# Reviewing a minibinder against an HPF/RaiA family protein

The starting design was a 90-residue minibinder laid against an HPF/RaiA family ribosome-associated protein from Holophagaceae.

Target sequence: MKILLKSLGFNAGEALHQHAVSRLGSALEHWGDRLEGAVVRIMDANGPRGGVDKVCSIQIALPHRAFVVVTAAASDYYAAVDLAIHRACRATARAIGRLAQTKGRGGSWPLAAFE

Starting binder: MSNKEVKKEIKKLFKEIEEILKNDGEDSAEDESDRVSELLNLIAEFAKKSKEIRKFFKKEVKKYRKKYKDKKYFVLHIEILEDKLKEVEN

Modelled complex:
């Protein structure tokens, strides 16, 4: 699975990059080919001032051009990434469940509204 | 749906995302996060309708980027929408 990391407004080091790619890849591994890729976006909203100012977004590509997005915030980049990964796993499971339900029946899922 | 109707729906979707992000802030509940994902998917699909809709979409994104330049969660969602627009134009 392809995982792209984008750092917005700062230069992420190799350690943070490896942490994000390795941890997300392992967390989503059991989905196999049903996941088409992921983009991790990381931002330091306030610079070195501290507090809860590190934000991580994870976007996961699903079949039929669907995708999920989660966000998490923490005072530390690694903590924000870990929380976002946890949320991504849960959101992916819910979204895949909804896609399977839509395939088996007509539904109110957003993409079905484009028929 | 006409282009006029699609533009109206896009404005409604942006307004709903705006309300969710204002109310829940940076640490939204999972239900609200799922709804935001649904809204972003709908907006991305509407952008496929025509060049006129994509032009309108870019205008709305620019407006919201100015309005919420200091809101971290909104900025991230704006980035996602901009990237999706580039994909659709290819």
């Amino acid at each position: 699975m392809k995982i792209l990391l984008k750092s917005l407004g700062f230069n992420a080091g190799e350690a943070l990059h490896q942490h994000a790619v390795s941890r997300l890849g392992s967390a989503l591994e059991h989905w196999g080919d049903r996941l088409e890729g992921a983009v991790v976006r990381i931002m330091d909203a306030n610079g070195p001032r501290g507090g809860v100012d590190k934000v991580c977004s994870i976007q996961i590509a699903l079949p039929h051009r669907a995708f999920v997005v989660v966000t998490a915030a923490a005072s530390d980049y690694y903590a924000a990434v870990d929380l976002a990964i946890h949320r991504a796993c849960r959101a992916t499971a819910r979204a895949i469940g909804r896609l399977a339900q839509t395939k088996g029946r007509g539904g109110s899922w957003p993409l079905a509204a484009f028929e | 749906m006409s282009n006029k109707e699609v533009k109206k729906e896009i404005k409604k979707l942006f307004k709903e995302i705006e309300e969710i992000l204002k109310n829940d802030g940076e640490d939204s509940a999972e239900d609200e996060s799922d709804r935001v994902s649904e809204l972003l998917n709908l907006i991305a699909e509407f952008a496929k309708k025509s060049k006129e809709i994509r032009k309108f979409f870019k205008k709305e994104v620019k407006k919201y980027r100015k309005k919420y330049k200091d809101k971290k969660y909104f900025v991230l969602h704006i980035e996602i929408l901009e990237d999706k627009l580039k994909e659709v134009e290819n």

Binder helix 2 ran along the target strand carrying Phe67 and Val69, with acidic side chains facing target Arg90, Arg94 and Arg98. Helix 4 covered the target's sheet around Arg41, Met43 and Val55. All structures and outcomes here were computed, and none was tested by experiment.

Each round was compared with the baseline, the best design up to that point. Residues belong to the binder unless marked as the target's.

## Round 1: Glu30 to Pro

Glu30 to Pro had essentially no effect on predicted binding. Glutamate had packed and formed salt bridges with target Arg90 and Arg94, while proline made no lasting contact. Those bridges appeared dispensable, but the baseline stayed.

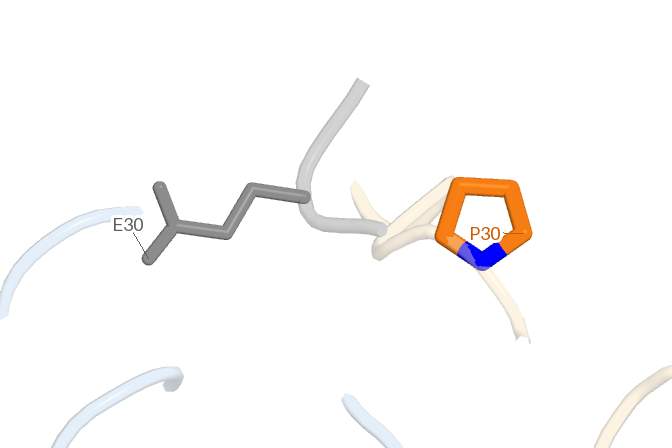
Glu30 to Pro, with the old binder laid onto the new pose and the old side chain gray, the new orange and no target residues (otherwise blue) near enough to draw. In every panel, a dashed line is a polar contact in that particular model; the text counts only contacts that most of the models share.

## Round 2: Leu42 to Lys

With Leu42 to Lys, predicted binding got better. Leucine had rested on target Pro110 and Phe114, whereas lysine lay against target Leu111. Lysine can pack with its stem while keeping its charge in water, which may have suited this spot. It was carried forward.

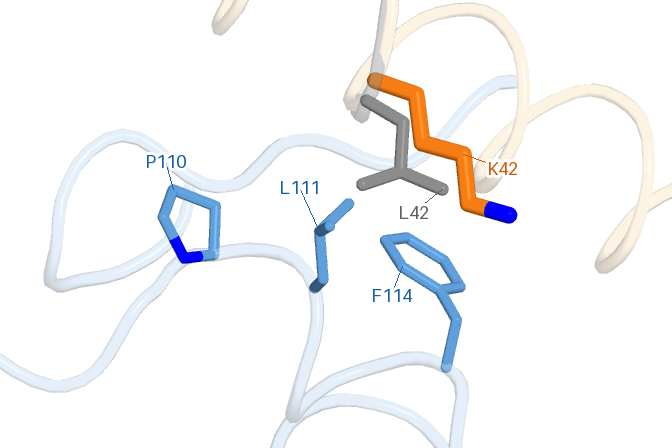
Leu42 to Lys beside target Pro110, Leu111 and Phe114.

## Round 3: Ser28 to Val

The Ser28 to Val variant was a better predicted binder and became the baseline. This loop serine had only grazed target Thr71 and Arg87, and valine held no contact, so the benefit was probably indirect. Elsewhere, Glu45 gained a salt bridge to target Arg65, Tyr73 met target Ala73, and Glu79 met target Leu8.

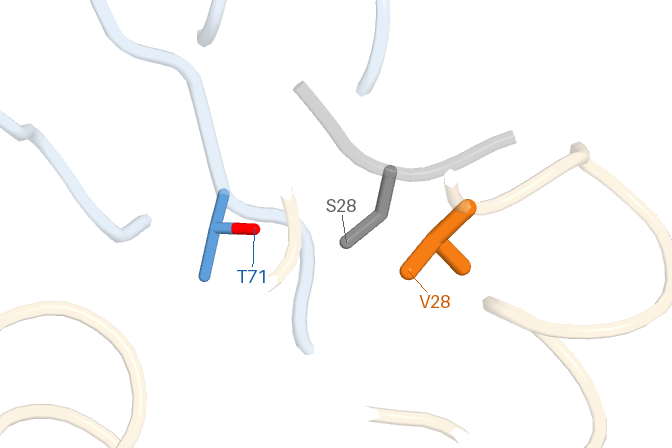
Ser28 to Val near target Thr71.

## Round 4: Glu45 to Ile

Against the baseline, Glu45 to Ile ranked far lower for predicted binding. Glutamate had paired with target Arg65 and packed on target Phe114, while isoleucine only brushed target Phe114 and Glu115. Losing the charge pair probably contributed.

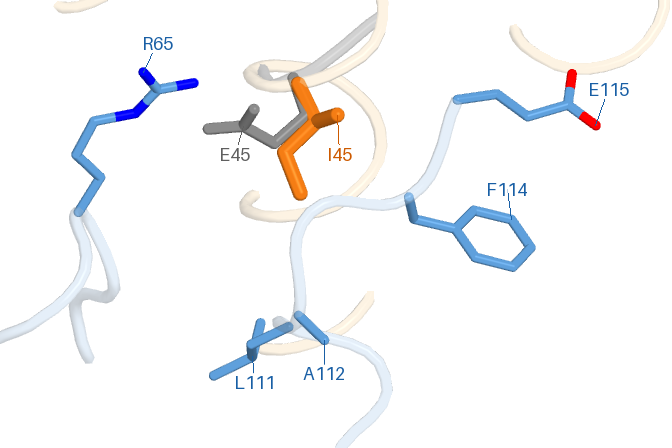
Glu45 to Ile with target Arg65, Phe114 and Glu115.

## Round 5: Ser37 to Arg

Ser37 to Arg was strongly unfavorable in the prediction, leaving no reliable bound arrangement. Serine had hydrogen-bonded to the backbone of target Val69. A long side chain probably could not fit where helix 2 ran so close to the strand.

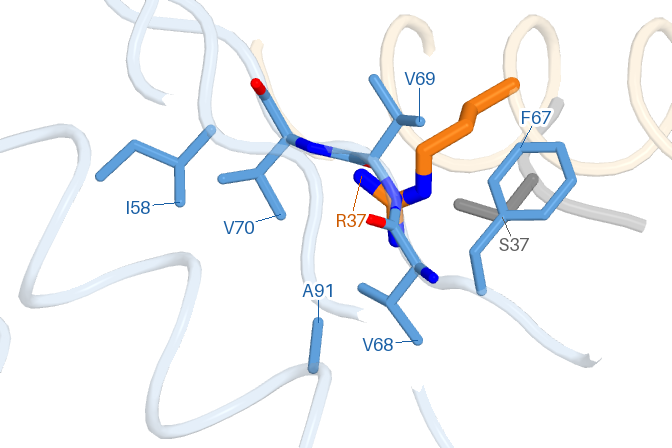
Ser37 to Arg, laid onto the earlier design's pose, with target Val68, Val69 and Val70.

## Round 6: Val75 to Met

With Val75 to Met, predicted binding stayed about where it was. Valine had touched target Met43 and methionine did not do so consistently, suggesting that this contact mattered little. Valine was retained.

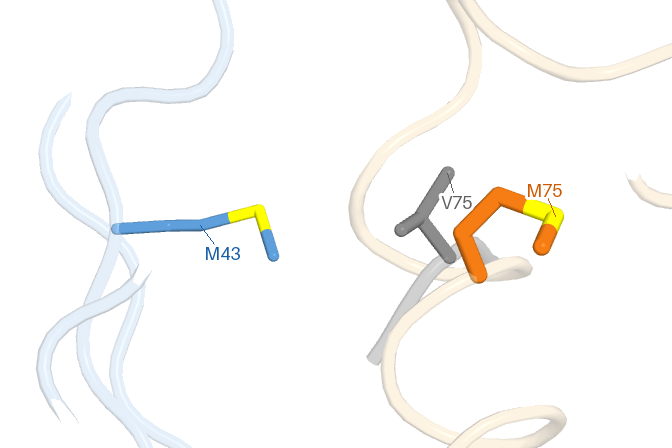
Val75 to Met beside target Met43.

## Round 7: Glu45 to Arg

The Glu45 to Arg variant was a worse predicted binder. Arginine kept the packing on target Phe114 and hydrogen-bonded to the backbones of target His64 and Phe114. That apparently did not make up for replacing the acidic partner of target Arg65 with a positive charge.

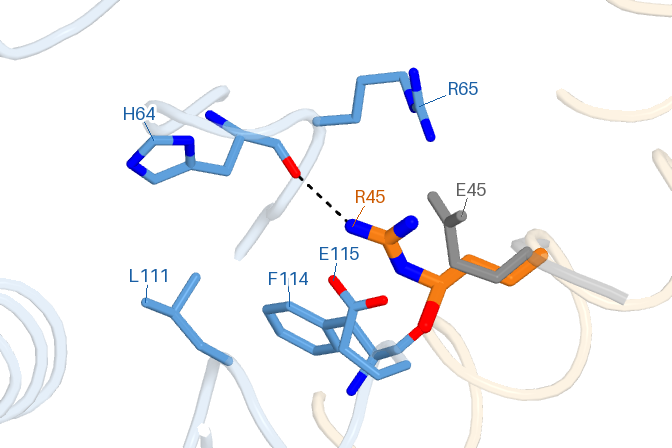
Glu45 to Arg with target His64, Arg65 and Phe114.

## Round 8: Asn41 to Phe, His77 to Tyr, Ile80 to Val

Together, Asn41 to Phe, His77 to Tyr and Ile80 to Val ranked lower for predicted binding. Phe41 spread across target Arg65, Ala66 and Phe67 but lost asparagine's hydrogen bond to the backbone of target Phe67. Tyr77 settled on target Val69 and Thr71, which histidine had only skimmed, and Val80 traded target Arg41 for Gln59. The lost hydrogen bond was a plausible cause, though it was not isolated.

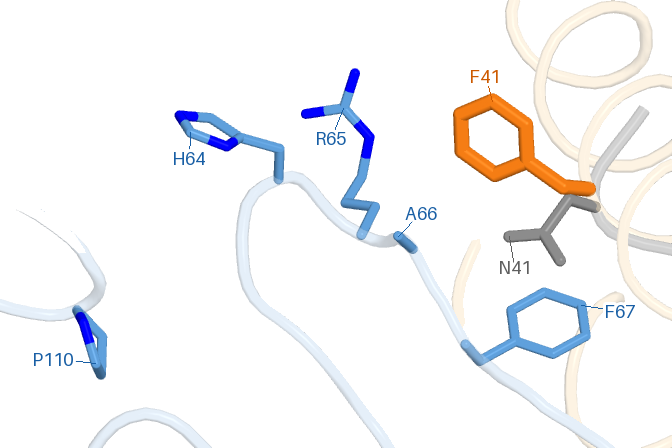
Asn41 to Phe against target Arg65, Ala66 and Phe67.

## Round 9: Ile80 to Gln

Ile80 to Gln was computed to be strongly unfavorable. Glutamine kept isoleucine's packing on target Arg41 and Val69 and added hydrogen bonds to target Val39, Ser57 and Gln59. Burying an amide may have cost more than those bonds repaid. The bridge from Glu45 to target Arg65 also disappeared.

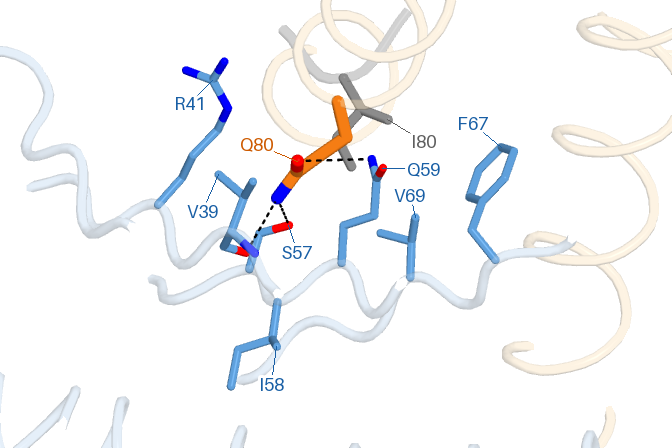
Ile80 to Gln among target Val39, Arg41, Ser57, Gln59 and Val69.

## Round 10: Glu30 to Asp, Asp34 to Glu, Tyr73 to Phe

With Glu30 to Asp, Asp34 to Glu and Tyr73 to Phe, predicted binding got much worse. The shorter Asp30 still paired with target Arg90 but lost target Arg94. Glu34 preserved the bridges to target Arg94 and Arg98, and Phe73 kept target Val55 and Ala73 while adding Thr71. These modest contact changes did not explain so large a drop.

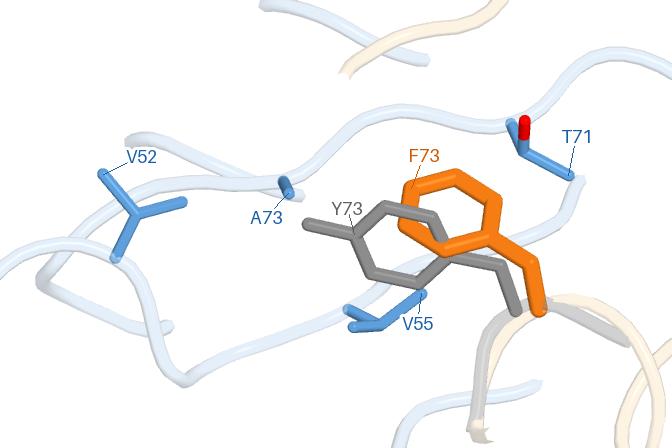
Tyr73 to Phe with target Val55, Thr71 and Ala73.

## Round 11: Glu45 to Gln

The Glu45 to Gln variant was a worse predicted binder. Glutamine, similar in shape but neutral, gave up the bridge to target Arg65 and the packing on target Phe114, only grazing target Arg65 and Leu111. Alongside the isoleucine and arginine results, this pointed to a need for negative charge.

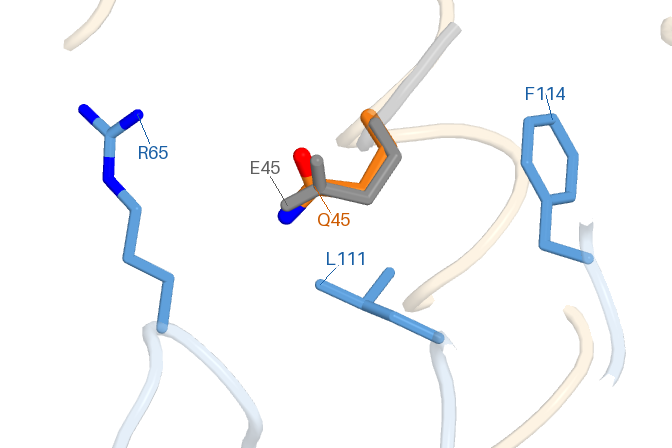
Glu45 to Gln near target Arg65, Leu111 and Phe114.

## Round 12: Glu30 to Leu, Asp34 to Gly, Leu76 to Gly

Combining Glu30 to Leu, Asp34 to Gly and Leu76 to Gly ranked far lower for predicted binding, with no trustworthy pose. The substitutions removed the acids facing target Arg90, Arg94 and Arg98 and the leucine covering the target's sheet. Glycine can also destabilize helices, so the causes could not be separated.

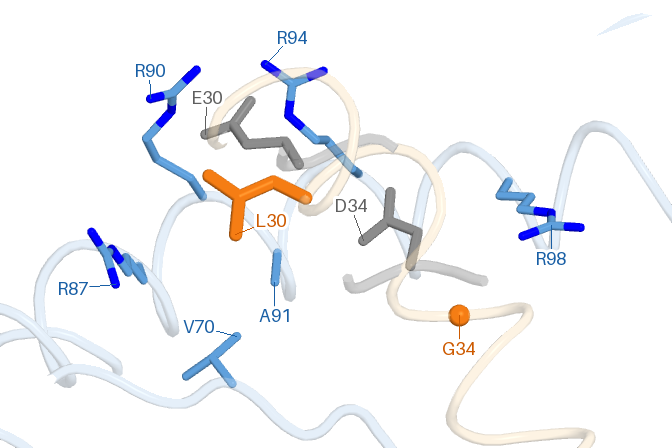
Glu30 to Leu and Asp34 to Gly with target Arg90, Arg94 and Arg98.

## Round 13: Ala44 to Tyr, Leu76 to Ala, Glu79 to Leu

Ala44 to Tyr, Leu76 to Ala and Glu79 to Leu together had little effect on predicted binding, and none was kept. Tyr44 lay on target Phe67 as alanine had. Ala76 largely gave up leucine's packing on target Arg41, Met43 and Val55 through Ser57, and Leu79 loosened from target Leu8. Either that packing was dispensable or another change compensated.

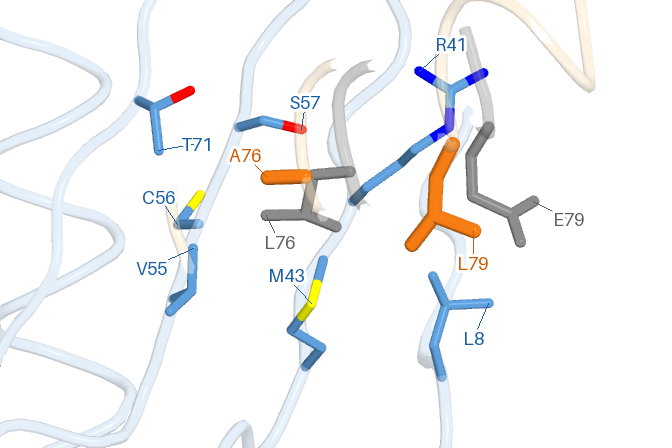
Leu76 to Ala and Glu79 to Leu over target Leu8, Arg41, Met43 and Val55.

## Round 14: Gly25 to Asp, Phe46 to Tyr, Leu76 to Ile

With Gly25 to Asp, Phe46 to Tyr and Leu76 to Ile, predicted binding got better, and all three entered the baseline. Positions 25 and 46 held no stable target contact before or after, and isoleucine covered the same sheet residues as leucine. Elsewhere, Asp27 paired with target Arg87 and His77 packed against target Thr71. A subtle adjustment of fit was possible, but no single substitution could be credited.

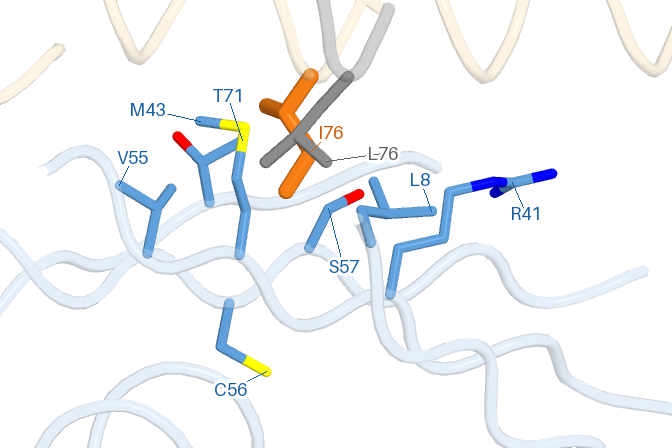
Leu76 to Ile over target Arg41, Met43, Val55, Cys56 and Ser57.

## Round 15: Glu79 to Ser

The Glu79 to Ser variant was about as good a predicted binder as the baseline, and was not adopted. Glutamate had leaned on target Leu8, while serine only skimmed target Leu8 and Arg41, suggesting a tolerant position.

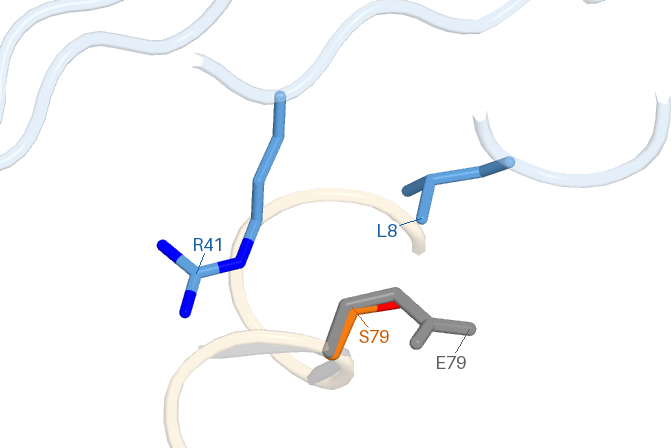
Glu79 to Ser near target Leu8 and Arg41.

## Round 16: Asp27 to Glu, Asp34 to Asn, Glu38 to Ile

The variant with Asp27 to Glu, Asp34 to Asn and Glu38 to Ile ranked lower for predicted binding. Glu27 left target Arg87 for Val52, neutral Asn34 lost the bridges to target Arg94 and Arg98, and Ile38 kept the packing on target Phe114. Glu30 also parted from target Arg94. Weaker pairing with the target's arginines was a likely shared cause.

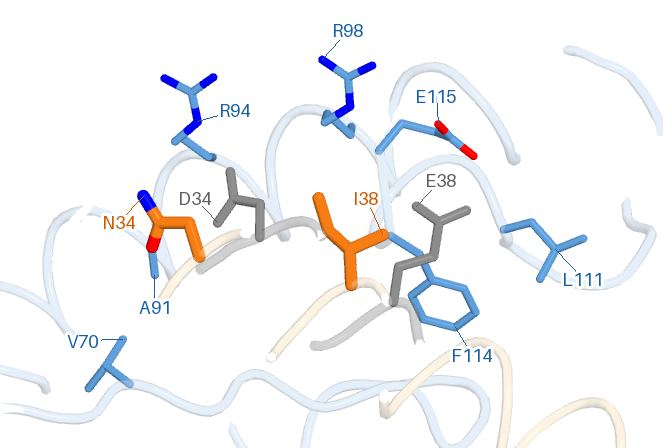
Asp34 to Asn and Glu38 to Ile with target Arg94, Arg98 and Phe114.

## Round 17: Ser37 to Met

Ser37 to Met was strongly unfavorable for predicted binding. Methionine kept contact with target Phe114 and added Val68, but lost the hydrogen bond to the backbone of target Val69. As with arginine, a long side chain seemed a poor replacement for a small hydroxyl-bearing one.

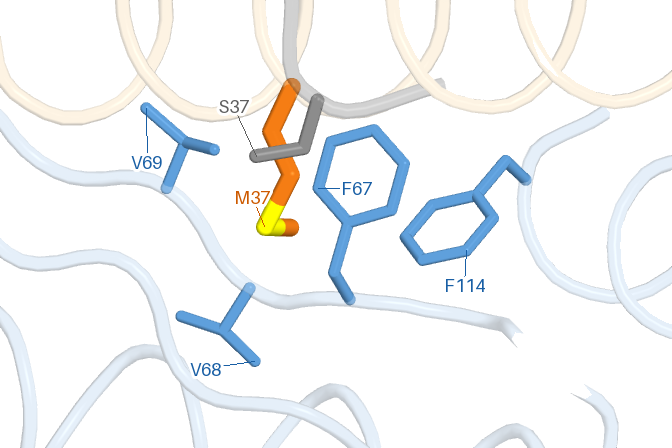
Ser37 to Met against target Val68, Val69 and Phe114.

## Round 18: Glu30 to Lys, Lys72 to Arg, Tyr73 to Met

With Glu30 to Lys, Lys72 to Arg and Tyr73 to Met, predicted binding stayed about level, so the baseline stood. Lys30 lost the bridges to target Arg90 and Arg94 and sat near the like-charged target Arg87, which switched partners from Asp27 to Glu26. Arg72 gained a hydrogen bond to the backbone of target Val52, while Met73 loosened from target Thr71 and Ala73. Gains and losses may have cancelled.

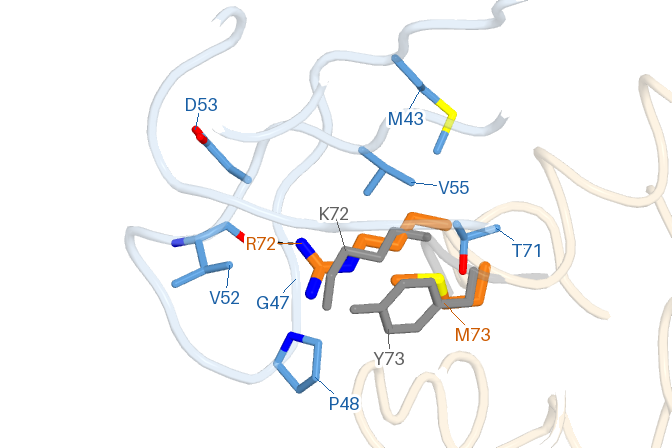
Lys72 to Arg and Tyr73 to Met with target Met43, Val52, Val55 and Thr71.

## The resulting design

The best design came from round 14 and carried Gly25 to Asp, Ser28 to Val, Leu42 to Lys, Phe46 to Tyr and Leu76 to Ile. Its predicted binding was far better than the start's, with a confidently modelled interface.

Final binder: MSNKEVKKEIKKLFKEIEEILKNDDEDVAEDESDRVSELLNKIAEYAKKSKEIRKFFKKEVKKYRKKYKDKKYFVIHIEILEDKLKEVEN

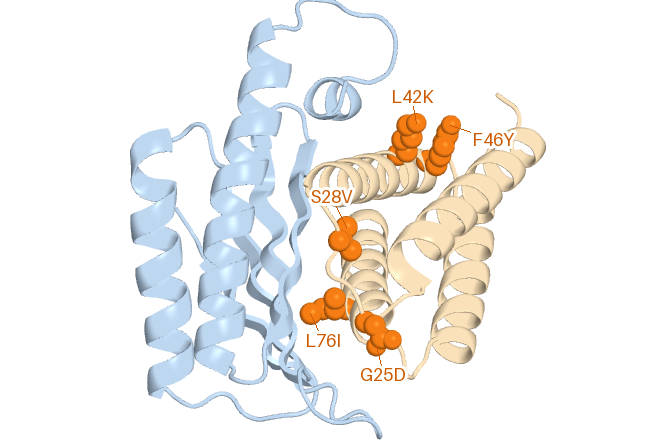
The final complex, with the target pale blue, the binder pale orange and side chains that differ from the start as orange spheres.

## What this target wants

Single substitutions gave the clearest guidance. The predictions favored a small hydrogen-bonding Ser37 against the backbone of target Val69, an acidic Glu45 opposite target Arg65, and a hydrophobic Ile80 over target Arg41 and Val69. They also preferred lysine to leucine at 42 and valine to serine at 28.

Combined substitutions suggested, less firmly, keeping Asp34 against target Arg94 and Arg98, Asn41 against the backbone of target Phe67, and isoleucine at 76 on the sheet. Positions 30, 75 and 79 tolerated change. Leu40, Asp83 and Lys84 also contacted the target but were never varied.

The predictions argued against long side chains at 37, loss of the negative charge at 45, and a polar amide at 80, even when the replacement made new contacts.